# Side-chain changes in a minibinder designed against a bacterial ATPase

The target was an ATPase from Sphingobacteriales bacterium UPWRP_1, possibly a single domain of it: MNHSLTMQQTVLLNATPQKVWNALTNPAIIKQYLFGTETVTNWAAGAEIIFQGEYQGYQYRDKGVIQQIEPLQLLQYTYWSSFSGLEDLPENYSMVMYQLQPQPGNTTLLTLTQQGFTSPQTLEHSQNNWAMVLKTLKDIVEAG

The starting design was a minibinder of 92 residues: HRLSPEERRRLAREARAFAAKRALYLAMVALEGGPAENLPPEGARPQRRVLEQIAKDLRKWLREAGDEPDLDLIRNARDMAEFIEEKIAAED

Co-folded model of the target and the binder:
Amino acid sequence: MNHSLTMQQTVLLNATPQKVWNALTNPAIIKQYLFGTETVTNWAAGAEIIFQGEYQGYQYRDKGVIQQIEPLQLLQYTYWSSFSGLEDLPENYSMVMYQLQPQPGNTTLLTLTQQGFTSPQTLEHSQNNWAMVLKTLKDIVEAG
Amino acid sequence: HRLSPEERRRLAREARAFAAKRALYLAMVALEGGPAENLPPEGARPQRRVLEQIAKDLRKWLREAGDEPDLDLIRNARDMAEFIEEKIAAED
């Protein structure tokens, strides 16, 4: 992906890095904060990662490759969506990255970065969408 | 086990909110890959058809969301529906 726009959000989670990491890598939990989306991967660098489901009869299958995975610290993958309208070519993939930093009191600072947006309007809507996703993730990890 | 009427109403509201959030998430998934100003004609790409359905679903939810306490969700749903509708109108 050669588009330069980047979004980044940080949230403080009242949960241990272990609990946050489990939420990032457990498909049953991911399905909750990605609103029904199934995640399929071997959780290893170089592995394909697939996000898939159906909306009102429209099938979607988003995919990418895990670039880095460091337990309790970093998950980074490339990302392309079958809903995008772009061909499945390397230049049409964006990048998603989650970073965890342990904080005092068994809390975790989680930073989400996404690169590859093509317009400021799409970036603005993505910011709102990711805020919704991260708030849902926060509610999940702090409930238990 | 039997839920109270209040619990049933709360769970129904939460289920509708989940559906709205799912629609918003998938709208963003559909929008991330392409230039917004160049949505294809109907039938040319799944992106346009799914975005049309999402906007309809968000508008339906907005008509029924009088009891929704999350004001950011209401604003985001309205803004996304408007964004999709404007993009479709500009391409027609």
């Amino acid at each position: 992906m050669n588009h330069s726009l980047t979004m980044q959000q940080t949230v403080l989670l009242n949960a241990t890095p272990q609990k946050v990491w489990n939420a990032l890598t457990n498909p049953a939990i991911i399905k909750q904060y990605l609103f029904g989306t199934e995640t399929v991967t071997n959780w290893a660098a170089g592995a394909e990662i697939i996000f898939q489901g159906e909306y009102q009869g429209y099938q979607y299958r988003d995919k990418g490759v895990i670039q880095q995975i460091e337990p309790l610290q970093l998950l980074q993958y490339t990302y392309w969506s079958s809903f995008s309208g772009l061909e499945d070519l390397p230049e049409n993939y964006s990048m998603v990255m989650y970073q965890l930093q342990p904080q005092p009191g068994n809390t975790t600072l989680l930073t989400l970065t996404q690169q590859g947006f093509t317009s400021p309007q799409t970036l603005e809507h993505s910011q709102n969408n990711w805020a919704m996703v991260l708030k849902t993730l926060k509610d999940i990890v702090e409930a238990g | 086990h039997r839920l109270s009427p209040e619990e049933r109403r709360r769970l129904a509201r939460e289920a509708r909110a989940f559906a709205a959030k799912r629609a918003l998430y998938l709208a963003m998934v559909a929008l991330e890959g392409g230039p917004a100003e160049n949505l294809p004609p109907e039938g040319a790409r799944p992106q346009r058809r799914v975005l049309e359905q999402i906007a309809k679903d968000l508008r339906k939810w907005l008509r029924e969301a009088g009891d929704e306490p999350d004001l950011d969700l209401i604003r985001n749903a309205r803004d996304m529906a408007e964004f999709i509708e404007e993009k479709i109108a500009a391409e027609d």

At the site, the binder's first helix lay across the target's L34, F35, Y55, Y60 and F83 and reached the helix bearing H125, N129 and M132. Its second helix met the target's Y55, Q56, Y58 and F83, and its third ran along the target from Q121 to N128.

All structures and binding outcomes described here were computed, and none was measured. Each mutant was made from, and compared with, the best design up to that point, called the template.

## 1. L26->A and I54->F

With L26->A and I54->F, the binder's predicted grip was looser than before. Binder L26 had packed against the target's Y55 and Y60, whereas alanine reached only Y55. Phenylalanine at 54, like isoleucine, touched Y55 alone. Binder R22 also lost its hydrogen bond to the target's F35 backbone, and binder V50 left target F83. Poorer packing among these rings was a plausible cause, but neither change was isolated.

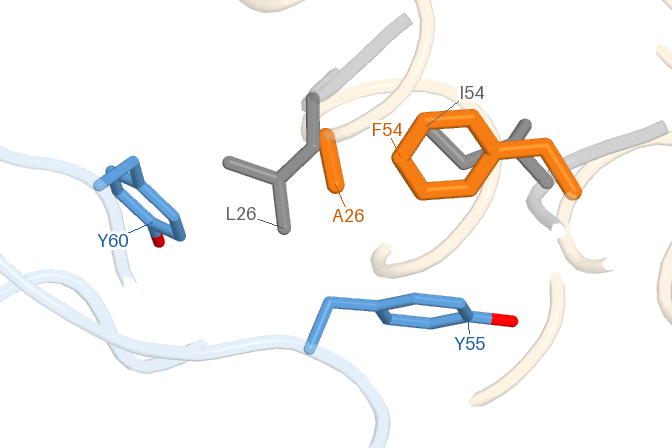
L26->A and I54->F beside target Y55 and Y60, with old side chains gray, new ones orange and target residues blue. Only one of the repeated predictions is pictured each time, with dashes for its possible hydrogen bonds; the text counts only contacts that most of the models share.

## 2. R2->P

R2->P made no appreciable difference to predicted binding. Neither residue, in the loop at the binder's N-terminus, held a steady contact with the target, which probably explained the tolerance. A new contact between binder P40 and target G85 brought no evident benefit.

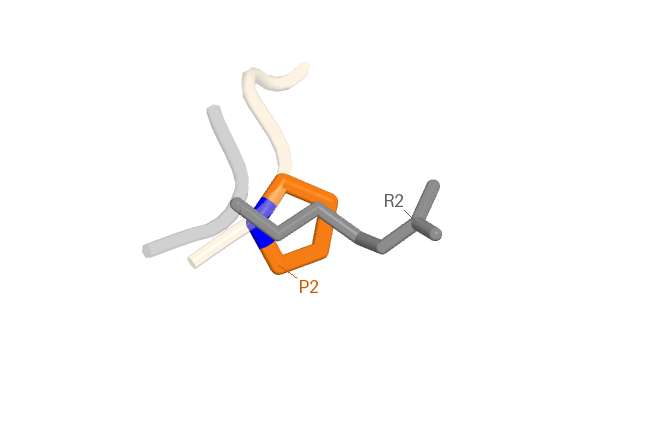
R2->P, with no target residue near enough to be drawn.

## 3. F83->G

After F83->G, the binder was expected to bind about as well as the template. This third-helix phenylalanine had rested on the target's Q121 and H125, and glycine touched neither. Binder M28 also left H125, while binder L26 gained the target's own F83 and binder L39 gained G85 and L86. The ring seemed dispensable, or its loss was offset.

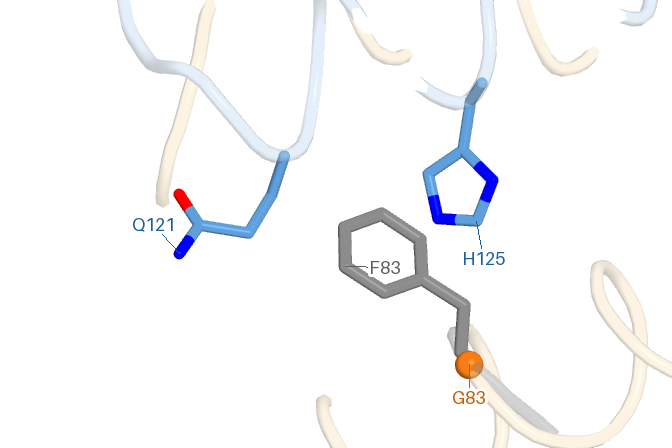
F83->G in the binder, with target Q121 and H125.

## 4. K21->P

The K21->P mutant had a looser modelled hold on the target. Proline touched the target's F35 and M132 just as lysine had, so the contacts did not explain the result. Proline lacks the amide hydrogen needed within a helix, and it may have strained the first helix, which carried much of the interface.

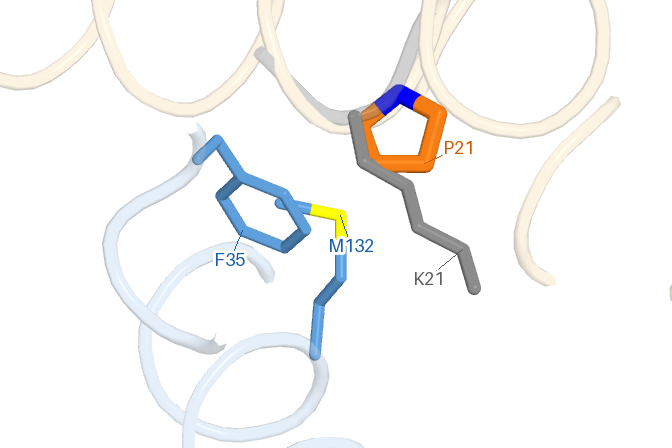
K21->P, with target F35 and M132.

## 5. A23->I

A23->I weakened predicted binding. Both residues packed from the first helix against target Y55, but with isoleucine the binder shifted. Its V29 gained target Y60, while its A30 and V50 lost target F83 and its E32 lost a hydrogen bond to Q114. The branched side chain was probably too bulky for a space that alanine fitted.

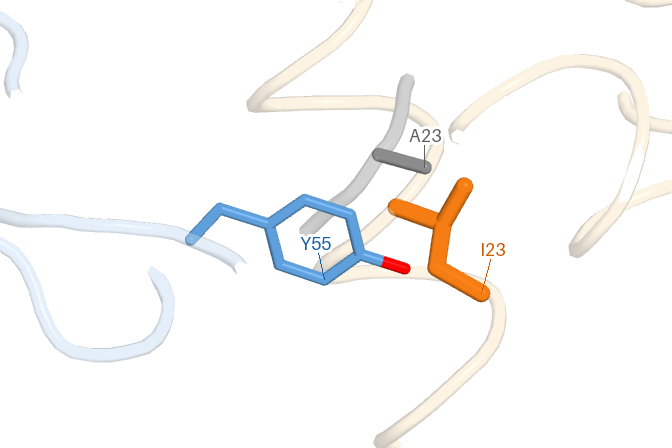
A23->I, with target Y55.

## 6. Y25->W

Y25->W left the binder predicted to bind much as before. In the first helix, tryptophan kept tyrosine's contacts with target L34 and F35 and added W130 and V133. The backbone of binder L24 hydrogen-bonded to target N129, binder M28 traded H125 for W130, and binder D70 formed a salt bridge with K135. More contact thus did not guarantee a better design.

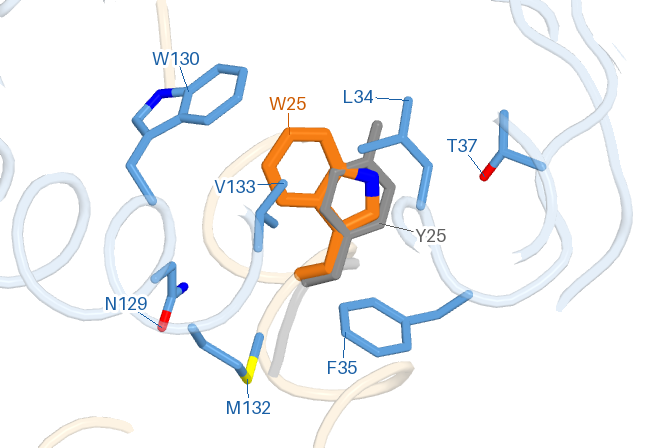
Y25->W, with target residues including L34, F35, W130 and V133.

## 7. R22->K and F83->I

With R22->K and F83->I, the computed grip was neither tighter nor looser. Lysine reproduced arginine's hydrogen bonds to the backbone of target F35 and E54 and its packing on F35 and Y55, suggesting that either long, basic side chain could serve. Isoleucine at binder position 83 kept target H125 but gave up Q121.

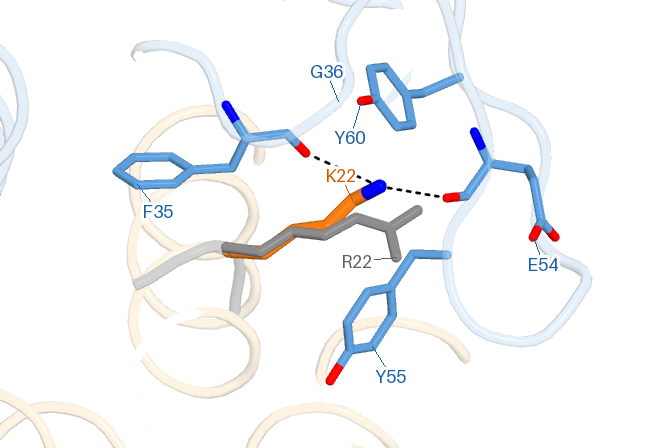
R22->K, with target F35, G36, E54, Y55 and Y60.

## 8. F18->Y and E32->K

F18->Y and E32->K together left predicted binding about the same. Tyrosine preserved the first helix's packing against target F35. In the following loop, glutamate had hydrogen-bonded to target Q114, whereas lysine bonded to Y79 and lay against it. The charge reversal may have been tolerated because each residue found a neutral polar partner.

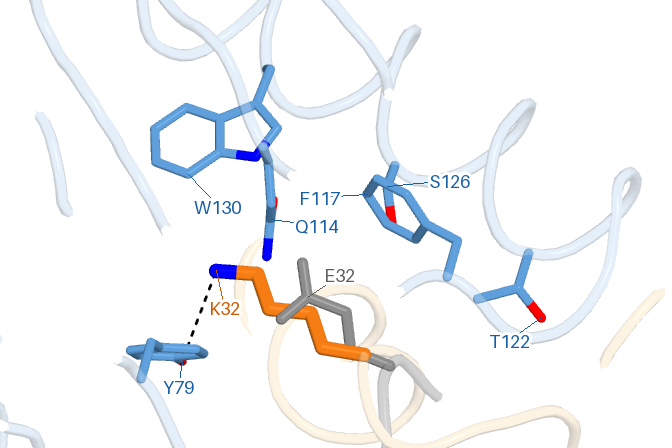
E32->K, with target residues including Y79 and Q114.

## 9. F18->Y and V50->I

The binder carrying F18->Y and V50->I was modelled to bind about as well as the template. Tyrosine again sat against target F35. In the second helix, isoleucine kept valine's contacts with target Y58 and F83 and extended to Y55, and binder N76 gained a hydrogen bond to target N128. The aromatic patch apparently accepted the extra carbon without rewarding it.

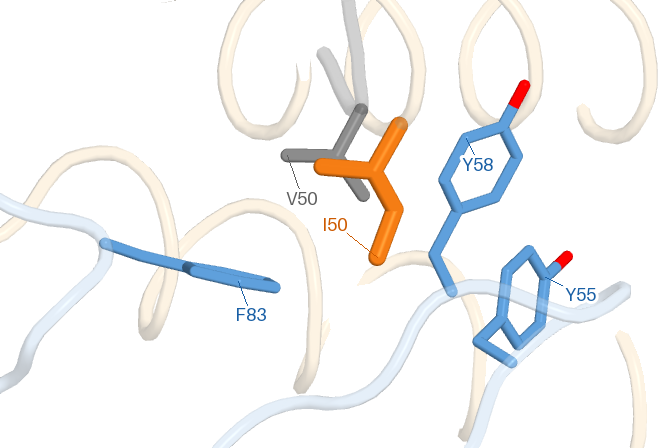
V50->I, with target Y55, Y58 and F83.

## 10. Y25->N and N76->Y

Y25->N and N76->Y tightened the predicted grip, and this mutant became the template. Asparagine at 25 gave up target L34, kept F35 and hydrogen-bonded to N129. In the third helix, N76 had touched only target N128, whereas tyrosine also covered N129 and M132 and hydrogen-bonded to N129. Binder D70 paired with target K135. Polar groups converging on N129 may have helped, but the gain could not be assigned to either change.

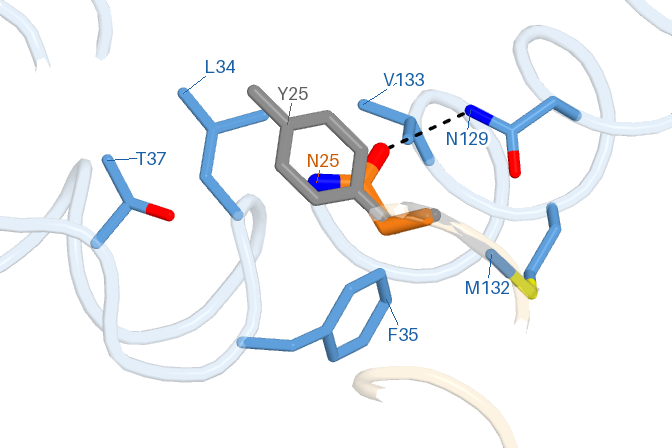
Y25->N, with target residues including L34, F35 and N129.

## 11. Q47->R and P69->T

Q47->R with P69->T made computed binding no different. In the second helix, glutamine had only grazed target F83 and G85, while arginine packed against F83 and hydrogen-bonded to its backbone. Loop position 69 had no lasting contact either way, and binder L39 gained target G85. The new bond may have done little more than replace one to water.

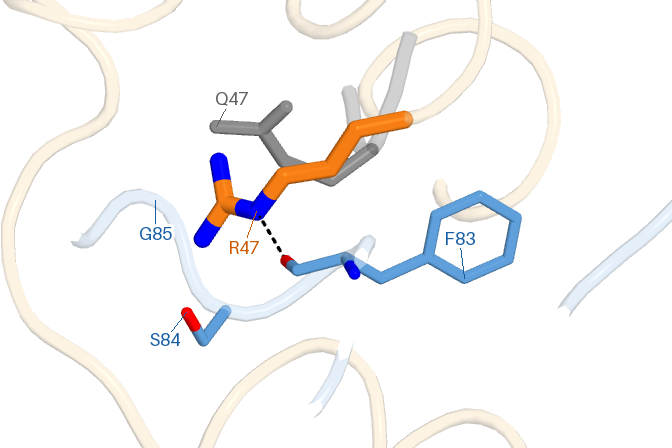
Q47->R, with target F83, S84 and G85.

## 12. M80->S

M80->S left the binder expected to bind much like the template. Methionine had packed from the third helix against target H125, and the short serine made no steady contact. As with binder position 83, this part of the helix appeared to contribute little.

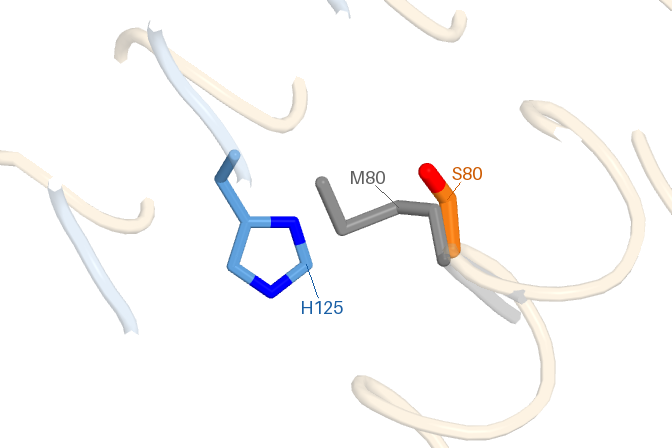
M80->S, with target H125.

## 13. N25->L

The N25->L mutant's modelled grip was essentially unchanged. Leucine lost asparagine's hydrogen bond to target N129 but packed against L34 as well as F35, and the backbone of binder L24 bonded to N129 instead. The asparagine was therefore replaceable, perhaps because one interaction made up for another.

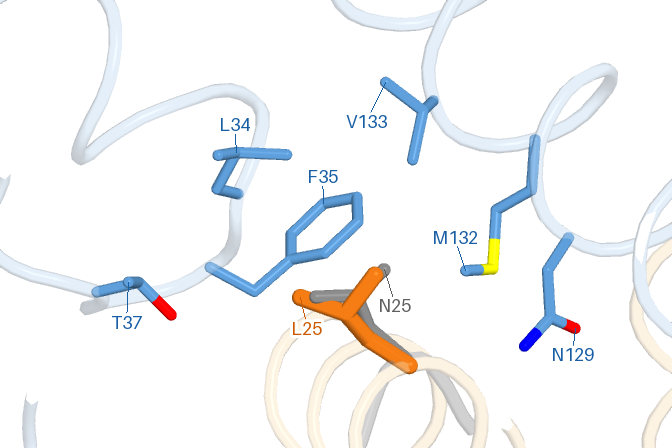
N25->L, with target residues including L34, F35 and N129.

## 14. W61->Y

W61->Y had little effect on predicted binding. Neither ring, in the second helix, stayed in contact with the target. Elsewhere, binder D57 gained a hydrogen bond to target Q56, and binder Y76 lost both its bond and its packing with N129, hinting that those contacts were not essential.

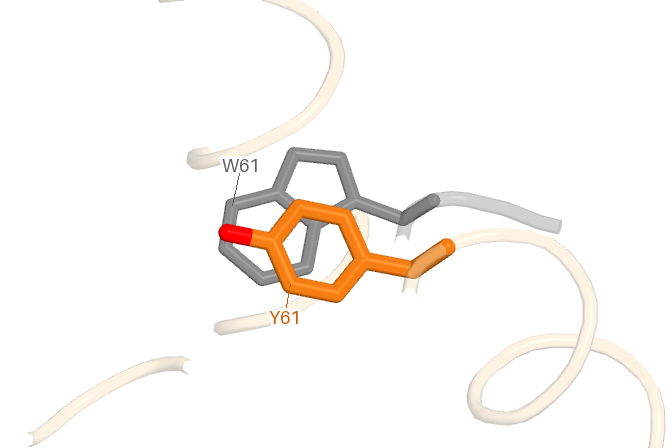
W61->Y, with no target residue within drawing range.

## 15. F83->L

With F83->L, the binder was predicted to bind no differently. Leucine took over the ring's contact with target H125, although binder M80 lost its own. Glycine, isoleucine and leucine had now all been tolerated here, so the position seemed to demand no particular side chain.

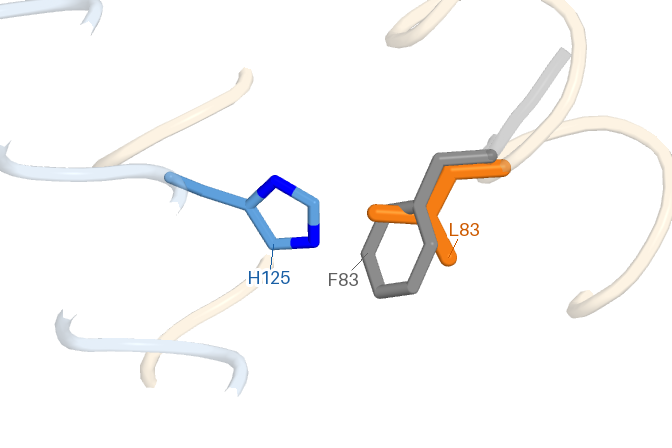
F83->L in the binder, with target H125.

## 16. Y76->N and K87->V

Y76->N and K87->V gave a computed grip similar to the template's. Asparagine kept target N128 but lost tyrosine's packing on N129 and M132 and its hydrogen bond to N129. Position 87, further along the third helix, made no steady contact with either side chain. Unless valine compensated, Y76 alone was unlikely to account for the gain in mutant 10.

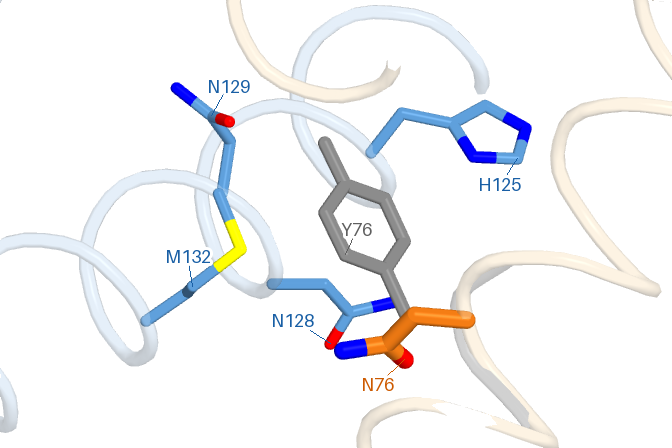
Y76->N, with target H125, N128, N129 and M132.

## 17. G33->D

G33->D strengthened predicted binding and was carried into the template. Glycine, in the loop after the first helix, had only brushed target S84 and L86, and aspartate was similarly marginal against G85, L86 and T118. Its neighbours gained more: binder V29 packed against target Y79, and binder E32 met L86 and formed a backbone-to-backbone hydrogen bond with G85. Replacing flexible glycine may have settled the loop against the target.

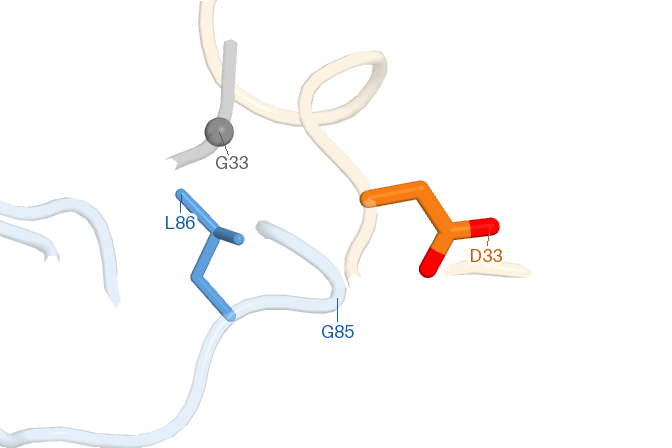
G33->D, with the old binder laid onto the new pose beside target G85 and L86.

## 18. P46->R and D57->Q

P46->R and D57->Q made the binder bind worse in the prediction. Both lay in the second helix. Arginine, like proline, scarcely reached target S82. Aspartate had hydrogen-bonded to target Y55 and Q56, which glutamine only skimmed. Binder R22 also left target Y55, binder M28 left T122, and binder E32 lost its backbone bond to G85. The loss of aspartate's bonds was the likelier cause, though it was not tested alone.

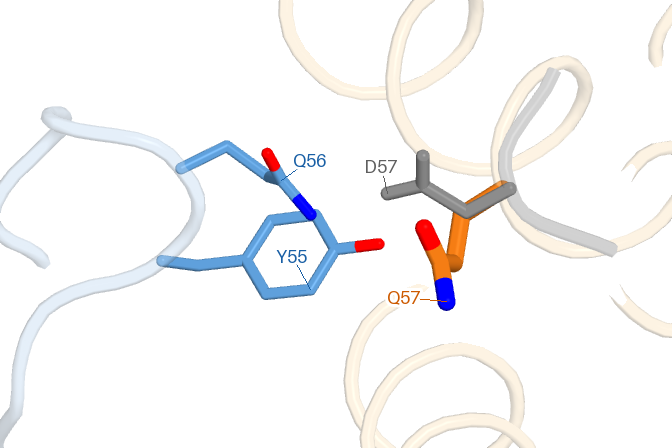
D57->Q, with target Y55 and Q56.

## 19. P46->K

The P46->K mutant's predicted grip was tighter, and it became the template. Lysine, like proline, hardly touched target S82, so direct contact did not explain the gain. Instead, binder E32 exchanged target G85 and L86 for packing on Y79 and a hydrogen bond to Q114, binder D33 bonded to the backbone of T118, and binder M28 left T122. The effect was presumably indirect. Since arginine resembles lysine, the result also cast further suspicion on D57->Q in mutant 18.

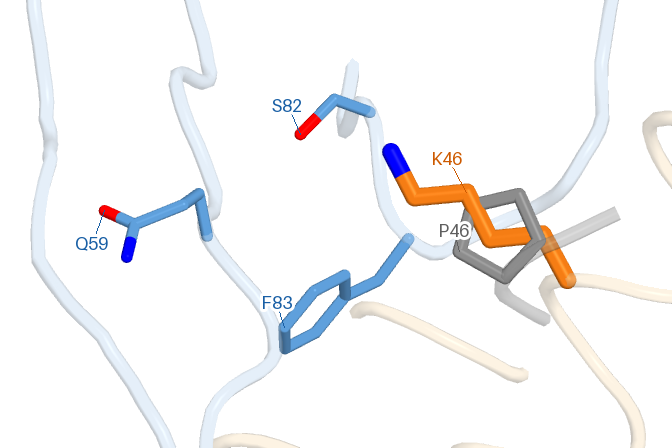
P46->K, with target Q59, S82 and F83.

## The best design and what the target wanted

The best design combined Y25->N, G33->D, P46->K and N76->Y, and was predicted to bind far better than the starting design, with a confidently modelled interface: HRLSPEERRRLAREARAFAAKRALNLAMVALEDGPAENLPPEGARKQRRVLEQIAKDLRKWLREAGDEPDLDLIRYARDMAEFIEEKIAAED

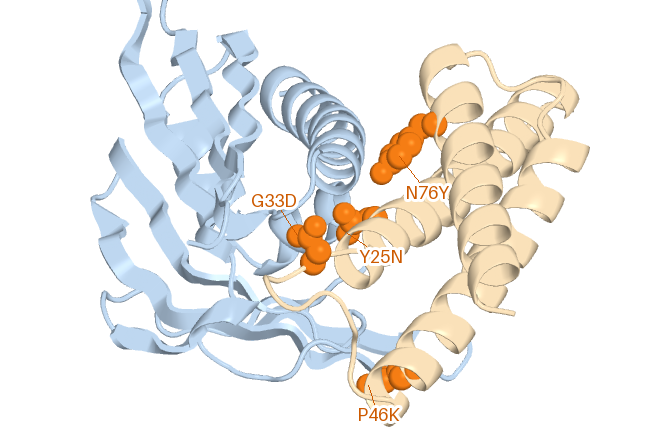
The whole final complex, with the target pale blue, the binder pale orange and the side chains that differ from the start as orange spheres.

The predictions favored a first helix fitted closely to the target's aromatic residues. Against target F35, the binder had an aromatic ring at 18 and lysine at 21, while a long, basic side chain at 22 reached the target's backbone. Around target Y55, Y58, Y60 and F83, the best design kept a small alanine at 23 and aliphatic residues at 26, 50 and 54, with D57 hydrogen-bonding to Y55.

Beside this core, the predictions favored aspartate over glycine at binder position 33, where it ultimately hydrogen-bonded to target T118, S119 and T122, and lysine over proline at 46. Binder N25 and Y76 helped as a pair around target N129, although each appeared replaceable. Binder positions 80 and 83 were permissive, and extra bulk at 25 or 50 brought no evident gain.

The predictions disfavored proline at 21 and a bulky, branched residue at 23. Less certainly, because these changes came in pairs, they argued against shrinking L26 while enlarging I54, and against giving up the aspartate at 57.